# Designing a minibinder for a Dehalococcoidia heme-binding protein

The target is a heme-binding protein from a Dehalococcoidia bacterium.

Target sequence: MLKRKTLTLEEAMRVINAVIDHAKKSNHIGIATVIVNPHGEIIASAKMDGRSPRFYKAAHRKAYSAAKFERDTSAIIDLHAASEAEGRKGPHDWNDSMLSTLPGGYLVVDEEENILGAVSVAGGTGGEFSDWNFIKIGFAALGDGYHHRPGMGEH

Starting binder: GMILERKDESQVYIMKAKSGLPVVIDVDEDADEKFFVLTEEQQAKLPEIVERLERDGFVLIGDWN

Co-folded model of the target and the binder:
Amino acid sequence: MLKRKTLTLEEAMRVINAVIDHAKKSNHIGIATVIVNPHGEIIASAKMDGRSPRFYKAAHRKAYSAAKFERDTSAIIDLHAASEAEGRKGPHDWNDSMLSTLPGGYLVVDEEENILGAVSVAGGTGGEFSDWNFIKIGFAALGDGYHHRPGMGEH
Amino acid sequence: GMILERKDESQVYIMKAKSGLPVVIDVDEDADEKFFVLTEEQQAKLPEIVERLERDGFVLIGDWN
């Protein structure tokens, strides 16, 4: 039986703690963050106090979508827009209500391009507090050897 | 791109796909998404669309390239 590499709970908690501590330290209005395995199943999640539950829902869908499409969620925007322009159903219209087209979901891969899972942020407010800038802090907490798979407009 | 948010926490994303196609994504208070590809006519009217959103209570909360 072939075993699939995945983010561990310890790694997921490092991401969560780093991202949430940064948001607290910055007195940010609050975010949600979700970490999933390569199948889109939750390893760990957190939502800051006072932020609406919808931000957890959005973060879960973003992380799930990145894992499902094996790419940062910004790439899904391209697929959906191209499909709609041709009069076809895009990913958002398929039979999976968990799929999201929003930026803020990021695939986690190792140096050999093994897909380890995905991470997300919802509730970023642009500029230095964009979803991406929070996620960079999460990737820094994972350390060397972890990177994302870019889509349109992502770093 | 832009993110606008209303008091009920519904959001509107206005952005371009990598292909250059203009897109709008409405996100309701339950995180349900509706995705729209804008026509060239609608894209030309984006300032009017944003103004109407602001009259409906949306406030710009995020902006990026």

All structures here are predictions, and every effect comes from a computed rating of the interface, not from a measurement.

## 1. Position 31

Changing the binder's Ala31 to Asp left computed binding about the same. In strand 4, alanine had rested against target Lys57, its backbone hydrogen-bonded to Arg61. Aspartate kept both contacts and added salt bridges to target Arg54 and Arg61. Pairing charges may have only repaid the cost of shedding water. The starting design remained the parent, the best design so far.

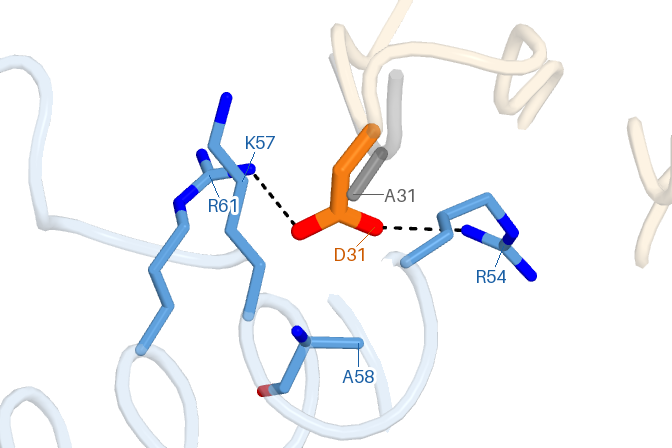
Ala31 to Asp near Arg54, Lys57, Ala58 and Arg61, with the old side chain gray, the new one orange and target residues blue. The close-ups each come from a single predicted structure, whose polar contacts are dashed; the text follows the consensus of the predictions, so the two can differ.

## 2. Positions 25, 31, 32 and 36

With Ile25 to Arg, Ala31 to Thr, Asp32 to Glu and Phe36 to Val, the modelled interface deteriorated sharply. The variant could not be placed reliably and was dropped. Ile25, in strand 3, had lain against target Thr101 and Leu102, where a charge seems unsuitable, but the other substitutions may have shared the blame.

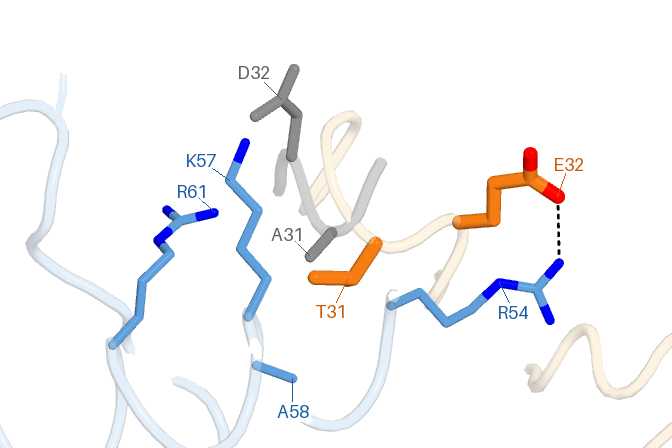
Ala31 to Thr and Asp32 to Glu, with target Arg54, Lys57, Ala58 and Arg61.

## 3. Positions 9, 21, 32 and 33

Glu9 to Arg, Leu21 to Ile, Asp32 to Glu and Glu33 to Ala together made a poorer predicted binder, which was set aside. Its position on the target was uncertain. Arg9 may have been repelled by target Arg54, and Ala33 could not supply glutamate's side-chain hydrogen bonds to target Ser100 and Thr101. Neither effect was isolated.

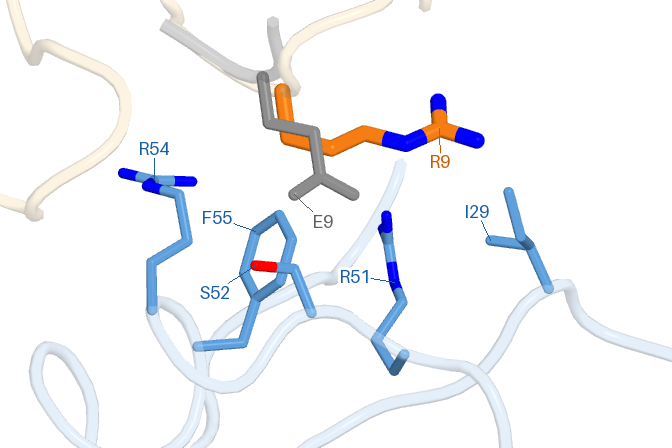
Glu9 to Arg, with target Arg51, Ser52, Arg54 and Phe55.

## 4. Position 33

Glu33 to Asp sent computed binding down, and the parent stayed. From strand 4, glutamate had hydrogen-bonded to target Ser100 and Thr101 and leaned on His92 and Leu102. No dependable complex emerged with aspartate. It carries the same charge but is one carbon shorter, so reach probably mattered.

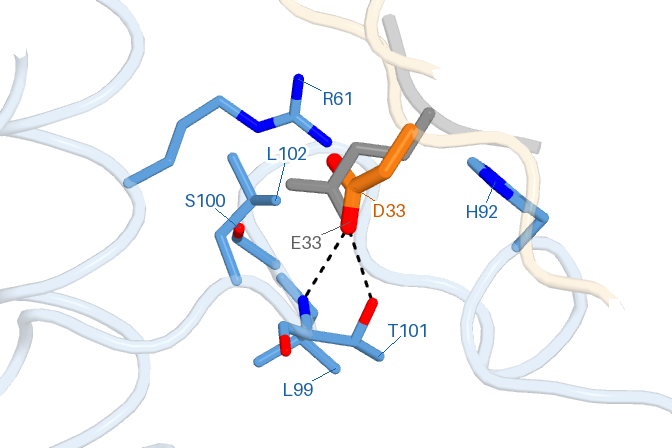
Glu33 to Asp, with target Arg61, His92, Ser100, Thr101 and Leu102.

## 5. Position 35

Phe35 to Leu improved the modelled interface greatly, and this variant became the parent. The strand 4 ring had contacted target Ile77, His80, Ala81 and Thr101. Leucine sat against His80, His92 and Thr101, and its backbone took over the hydrogen bond to His92 from binder Glu33. A smaller hydrophobic side chain perhaps let the strand settle more comfortably.

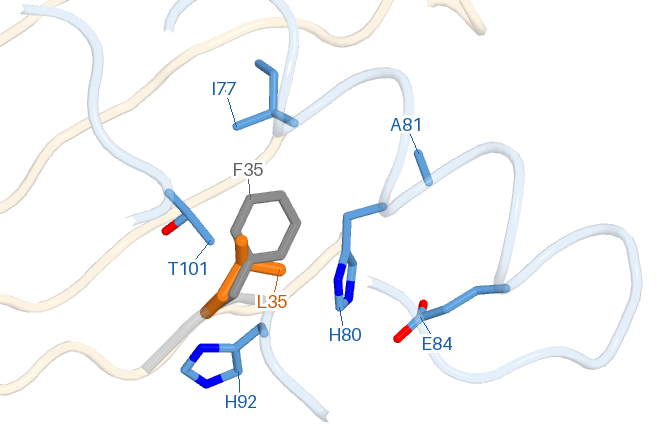
Phe35 to Leu, with target Ile77, His80, Ala81, His92 and Thr101.

## 6. Position 11

After Gln11 to Glu, computed binding went down, so glutamine stayed. In the parent, this strand 2 residue only grazed target Arg54 and Phe55. Glutamate formed a salt bridge with Arg54, which looks favorable and does not account for the decline.

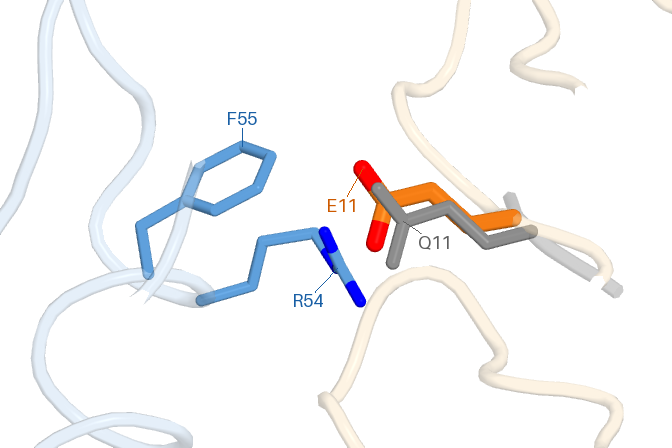
Gln11 to Glu, with target Arg54 and Phe55.

## 7. Positions 11, 29, 32 and 35

The variant carrying Gln11 to Leu, Glu29 to Asp, Asp32 to Leu and Leu35 to Gly was a much poorer predicted binder and was discarded. It found no convincing placement. Leu32 could not keep aspartate's salt bridge to target Arg61, while glycine removed the side chain at 35 and tends to loosen strands. Either could have contributed.

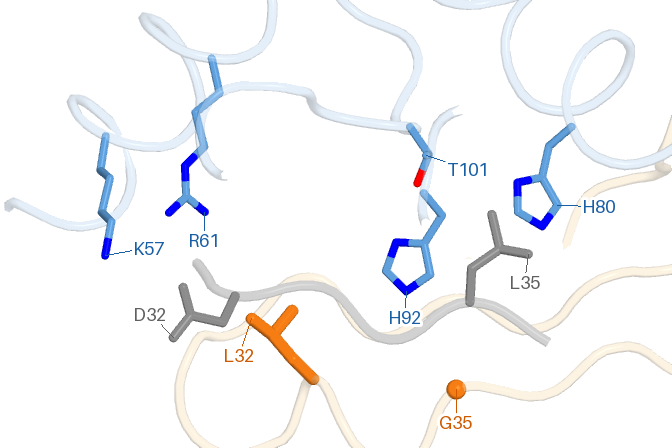
Leu35 to Gly and Asp32 to Leu, laid onto the parent's pose, with target Lys57, Arg61, His80, His92 and Thr101.

## 8. Position 21

Leu21 to Tyr brought computed binding down steeply and was not kept. Leucine, in strand 3, had no consistent target contact in the parent. Tyrosine reached target Ala81, Ala82 and Ala85, but binder Leu35 lost its backbone bond to His92. Accommodating the ring on that helix may have disturbed the fit elsewhere.

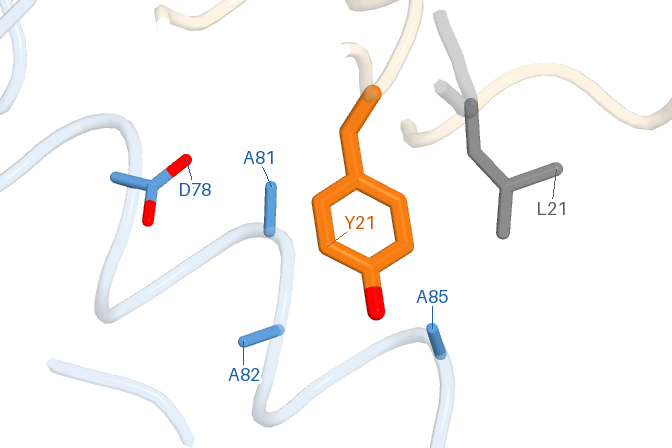
Leu21 to Tyr, with target Asp78, Ala81, Ala82 and Ala85.

## 9. Position 30

Asp30 to Tyr gave a poorer predicted binder, leaving the parent in place. This loop position kept its backbone hydrogen bond to target Lys57, but the ring added no contact. Binder Lys18 and Ala31 lost packing against target Asp78 and Ala58, respectively. Removing a negative charge near Lys57 may also have hurt.

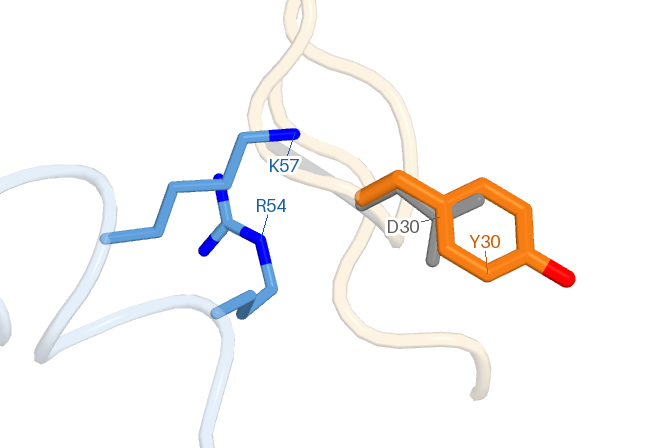
Asp30 to Tyr, with target Arg54 and Lys57.

## 10. Position 9

With Glu9 to Asn, the modelled interface held roughly level, and the parent was retained. This strand 2 position lost a salt bridge to target Arg51 and a hydrogen bond to Ser52, while keeping its backbone bond to Arg54 and contact with Phe55. Glutamate's polar contacts apparently offered little net benefit.

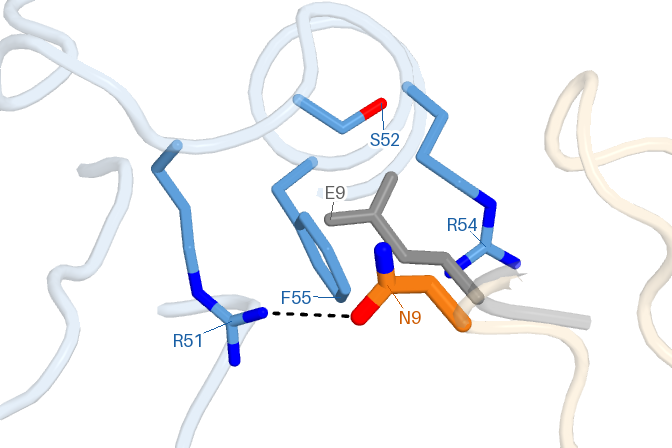
Glu9 to Asn, with target Arg51, Ser52, Arg54 and Phe55.

## 11. Position 18

Lys18 to Leu made the modelled interface deteriorate severely, so lysine stayed. From its loop, lysine had lain against target Asp78 and Met152 and hydrogen-bonded to the Met152 backbone. Leucine kept the backbone bond to Asp78 but turned to Ser74 and Gly151, and binder Ile25, Ala31 and Leu35 all lost contacts. A long, positive side chain seems better suited beside the acidic Asp78.

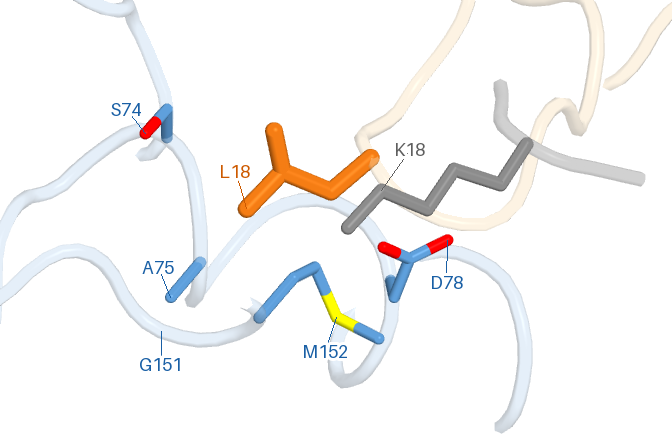
Lys18 to Leu, with the old binder laid onto the new pose, near target Ser74, Asp78, Gly151 and Met152.

## 12. Position 23

Computed binding went far down with Val23 to Asp, which was rejected. Valine, in strand 3, had touched target Ile77, and the variant had no trustworthy placement. Aspartate probably put an unpaired charge against a hydrophobic surface, and it also favors strands much less than valine does.

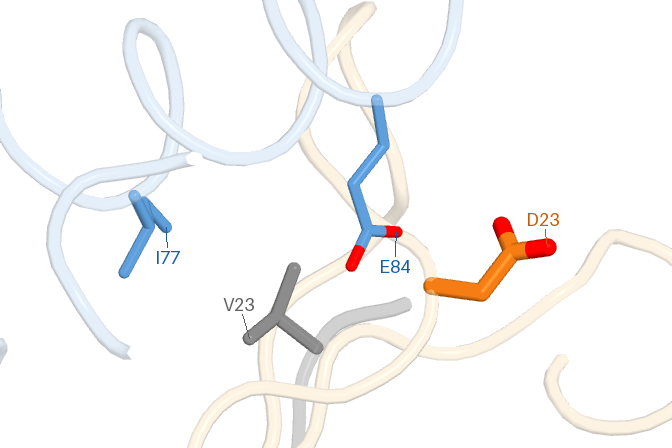
Val23 to Asp, laid onto the parent's pose, with target Ile77 and Glu84.

## 13. Position 35

Leu35 to Glu produced a far poorer predicted binder and was not carried forward. Leucine had nestled against target His80, His92 and Thr101, whereas the glutamate variant's position was unresolved. Despite those polar neighbors, the site seems to prefer a hydrophobic side chain, perhaps because burying a carboxylate is costly.

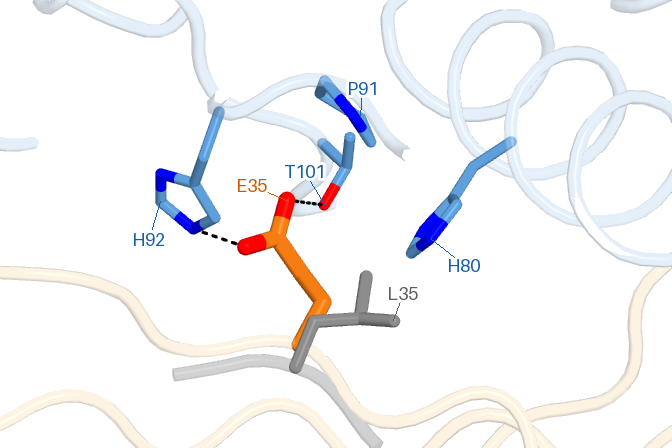
Leu35 to Glu, with target His80, Pro91, His92 and Thr101.

## 14. Positions 9, 31, 33 and 61

Combining Glu9 to Ala, Ala31 to Asp, Glu33 to Met and Ile61 to Val improved the modelled interface, giving a new parent. Ala9 kept only the backbone bond to target Arg54, and Asp31 formed salt bridges with target Arg54 and Arg61. Met33 replaced glutamate's hydrogen bonds with packing against Thr101 and Leu102, while Val61 in strand 5 settled on target Thr125.

The binder also shifted. Its Ile3 reached target Thr125, its Glu5 met Arg51 and Phe55, and its Leu35 now lay against Ile77, His80 and Ala81, without the His92 bond. This variant alone could not apportion the credit.

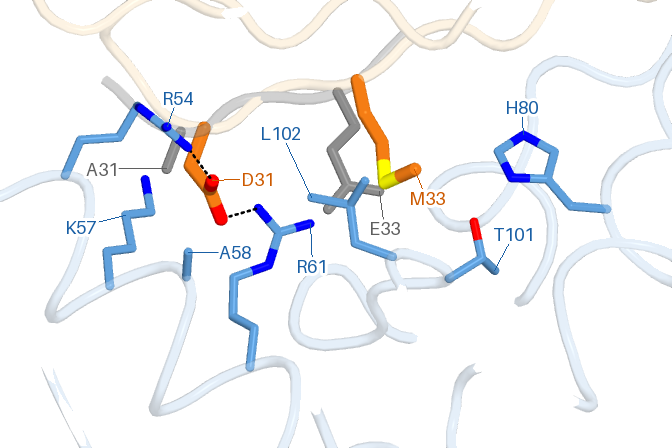
Ala31 to Asp and Glu33 to Met, with target Arg54, Lys57, Arg61, Thr101 and Leu102.

## 15. Positions 13, 17, 30 and 35

Under Tyr13 to Phe, Ala17 to Lys, Asp30 to Leu and Leu35 to Arg, computed binding went down heavily, and the parent stood. No reliable complex was predicted. Arginine put a bulky, charged group where leucine had met target Ile77, His80 and Ala81. That was a plausible cause, though not one tested separately.

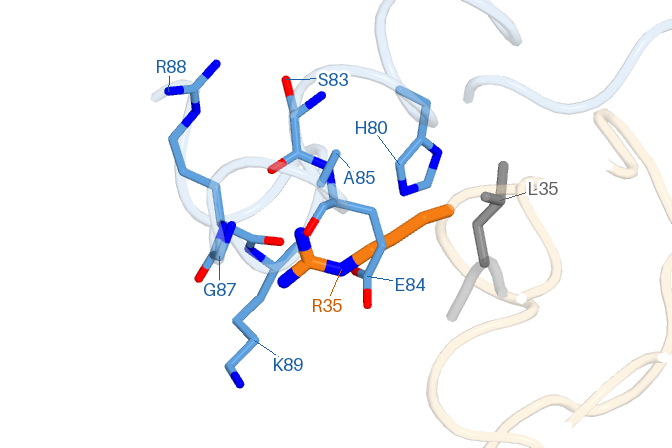
Leu35 to Arg, laid onto the parent's pose, with target His80, Ser83, Glu84 and Arg88.

## 16. Positions 31, 33, 35 and 61

Asp31 to Gly, Met33 to Glu, Leu35 to Phe and Val61 to Ile yielded a much poorer predicted binder, which was dropped. Gly31 lost the salt bridges to target Arg54 and Arg61, although Glu33 paired with Arg61 and regained its hydrogen bonds to Ser100 and Thr101. Binder Ile3 and Glu5 lost their packing on the target. Phenylalanine had already fared far worse than leucine at 35, making it one likely contributor.

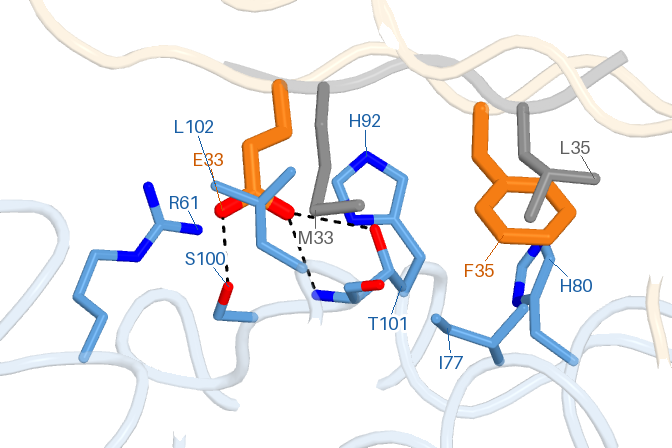
Met33 to Glu and Leu35 to Phe, with target Arg61, Ile77, His80, Ser100 and Thr101.

## 17. Position 9

The modelled interface deteriorated markedly with Ala9 to Glu, so alanine was kept. Glutamate regained its hydrogen bond to target Ser52 and touched Phe55, but binder Ile3, Glu5 and Val27 lost packing against target Thr125, Phe55 and Arg54, respectively. This reversal showed that alanine mattered in the current parent, possibly by leaving room for strand 1 to approach.

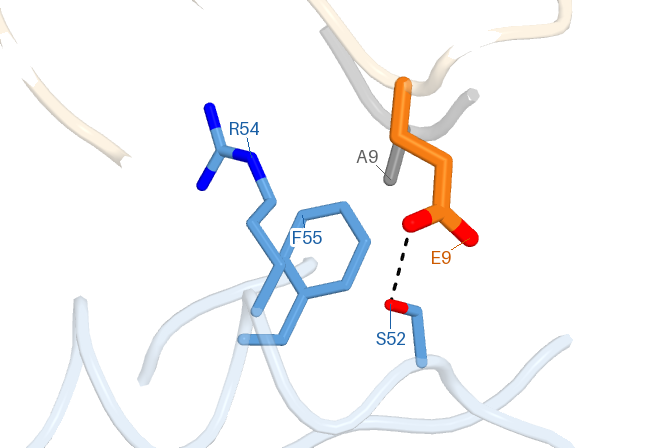
Ala9 to Glu, with target Ser52, Arg54 and Phe55.

## 18. Positions 13, 30, 35 and 61

Tyr13 to Asn, Asp30 to Pro, Leu35 to Ala and Val61 to Gln drove computed binding far down, and none was retained. The variant's placement was unreliable. Asn13 and Ala35 offered less hydrophobic surface to target Leu102 and the Ile77 helix, Pro30 constrained a loop, and Gln61 put a polar group where valine had packed. Their effects could not be separated.

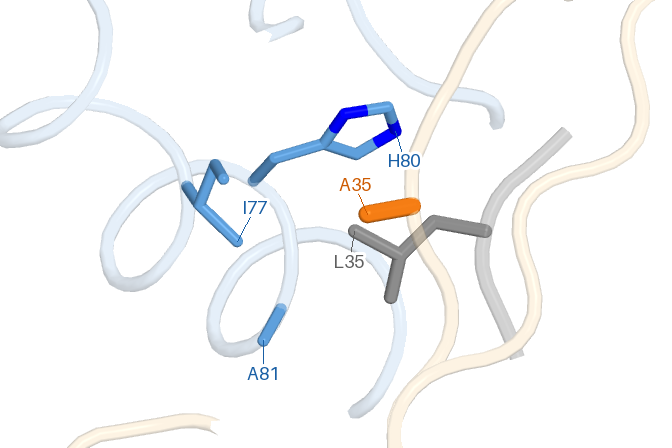
Leu35 to Ala, laid onto the parent's pose, with target Ile77, His80 and Ala81.

## 19. Position 17

Ala17 to Thr made a better predicted binder and was carried forward. Alanine, in strand 2, had scarcely reached target Asp78. Threonine rested against it and formed a hydrogen bond, while binder Leu21 gained contact with target Ala82. A small, strand-favoring residue with a hydroxyl appears well matched to this carboxylate.

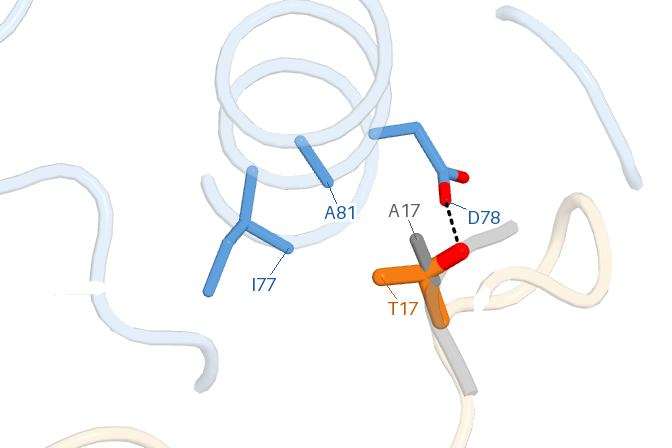
Ala17 to Thr, with target Ile77, Asp78 and Ala81.

## What the predictions favor

Variant 19 was the best overall, with a confidently modelled interface and far stronger predicted binding than the start. It carried Glu9 to Ala, Ala17 to Thr, Ala31 to Asp, Glu33 to Met, Phe35 to Leu and Ile61 to Val.

Final binder: GMILERKDASQVYIMKTKSGLPVVIDVDEDDDMKLFVLTEEQQAKLPEIVERLERDGFVLVGDWN

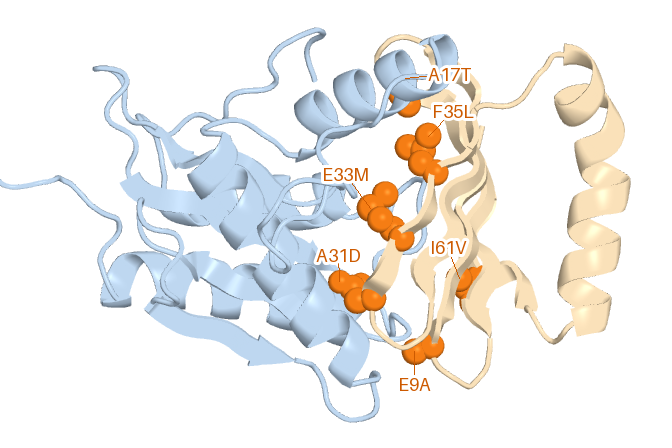
The final complex, with the target pale blue, the binder pale orange and side chains that differ from the start as orange spheres.

The predictions favor hydrophobic side chains of moderate size along the target helix bearing Ile77, His80 and Ala81, above all leucine at binder position 35, supported by Leu21 and Val37. Binder Tyr13, Ile25, Val27 and Met33 covered target Thr101 and Leu102, while Ile3 and Val61 met Thr125, though these were not tested singly.

Target Asp78 favored polar partners, namely threonine at binder position 17 and lysine at 18, with Ser19 also hydrogen-bonding to it. Binder Asp31 complemented target Arg54 and Arg61, although introducing it alone made no clear difference. Near target Phe55, the final arrangement preferred a small alanine at 9 to glutamate.

The predictions argue against charge at binder positions 23 and 35, bulky rings at 21, 30 and 35, leucine at 18, glutamate at 11 and aspartate at 33. They also caution against judging a substitution by its new contacts, since an added salt bridge or hydrogen bond did not reliably improve the modelled interface.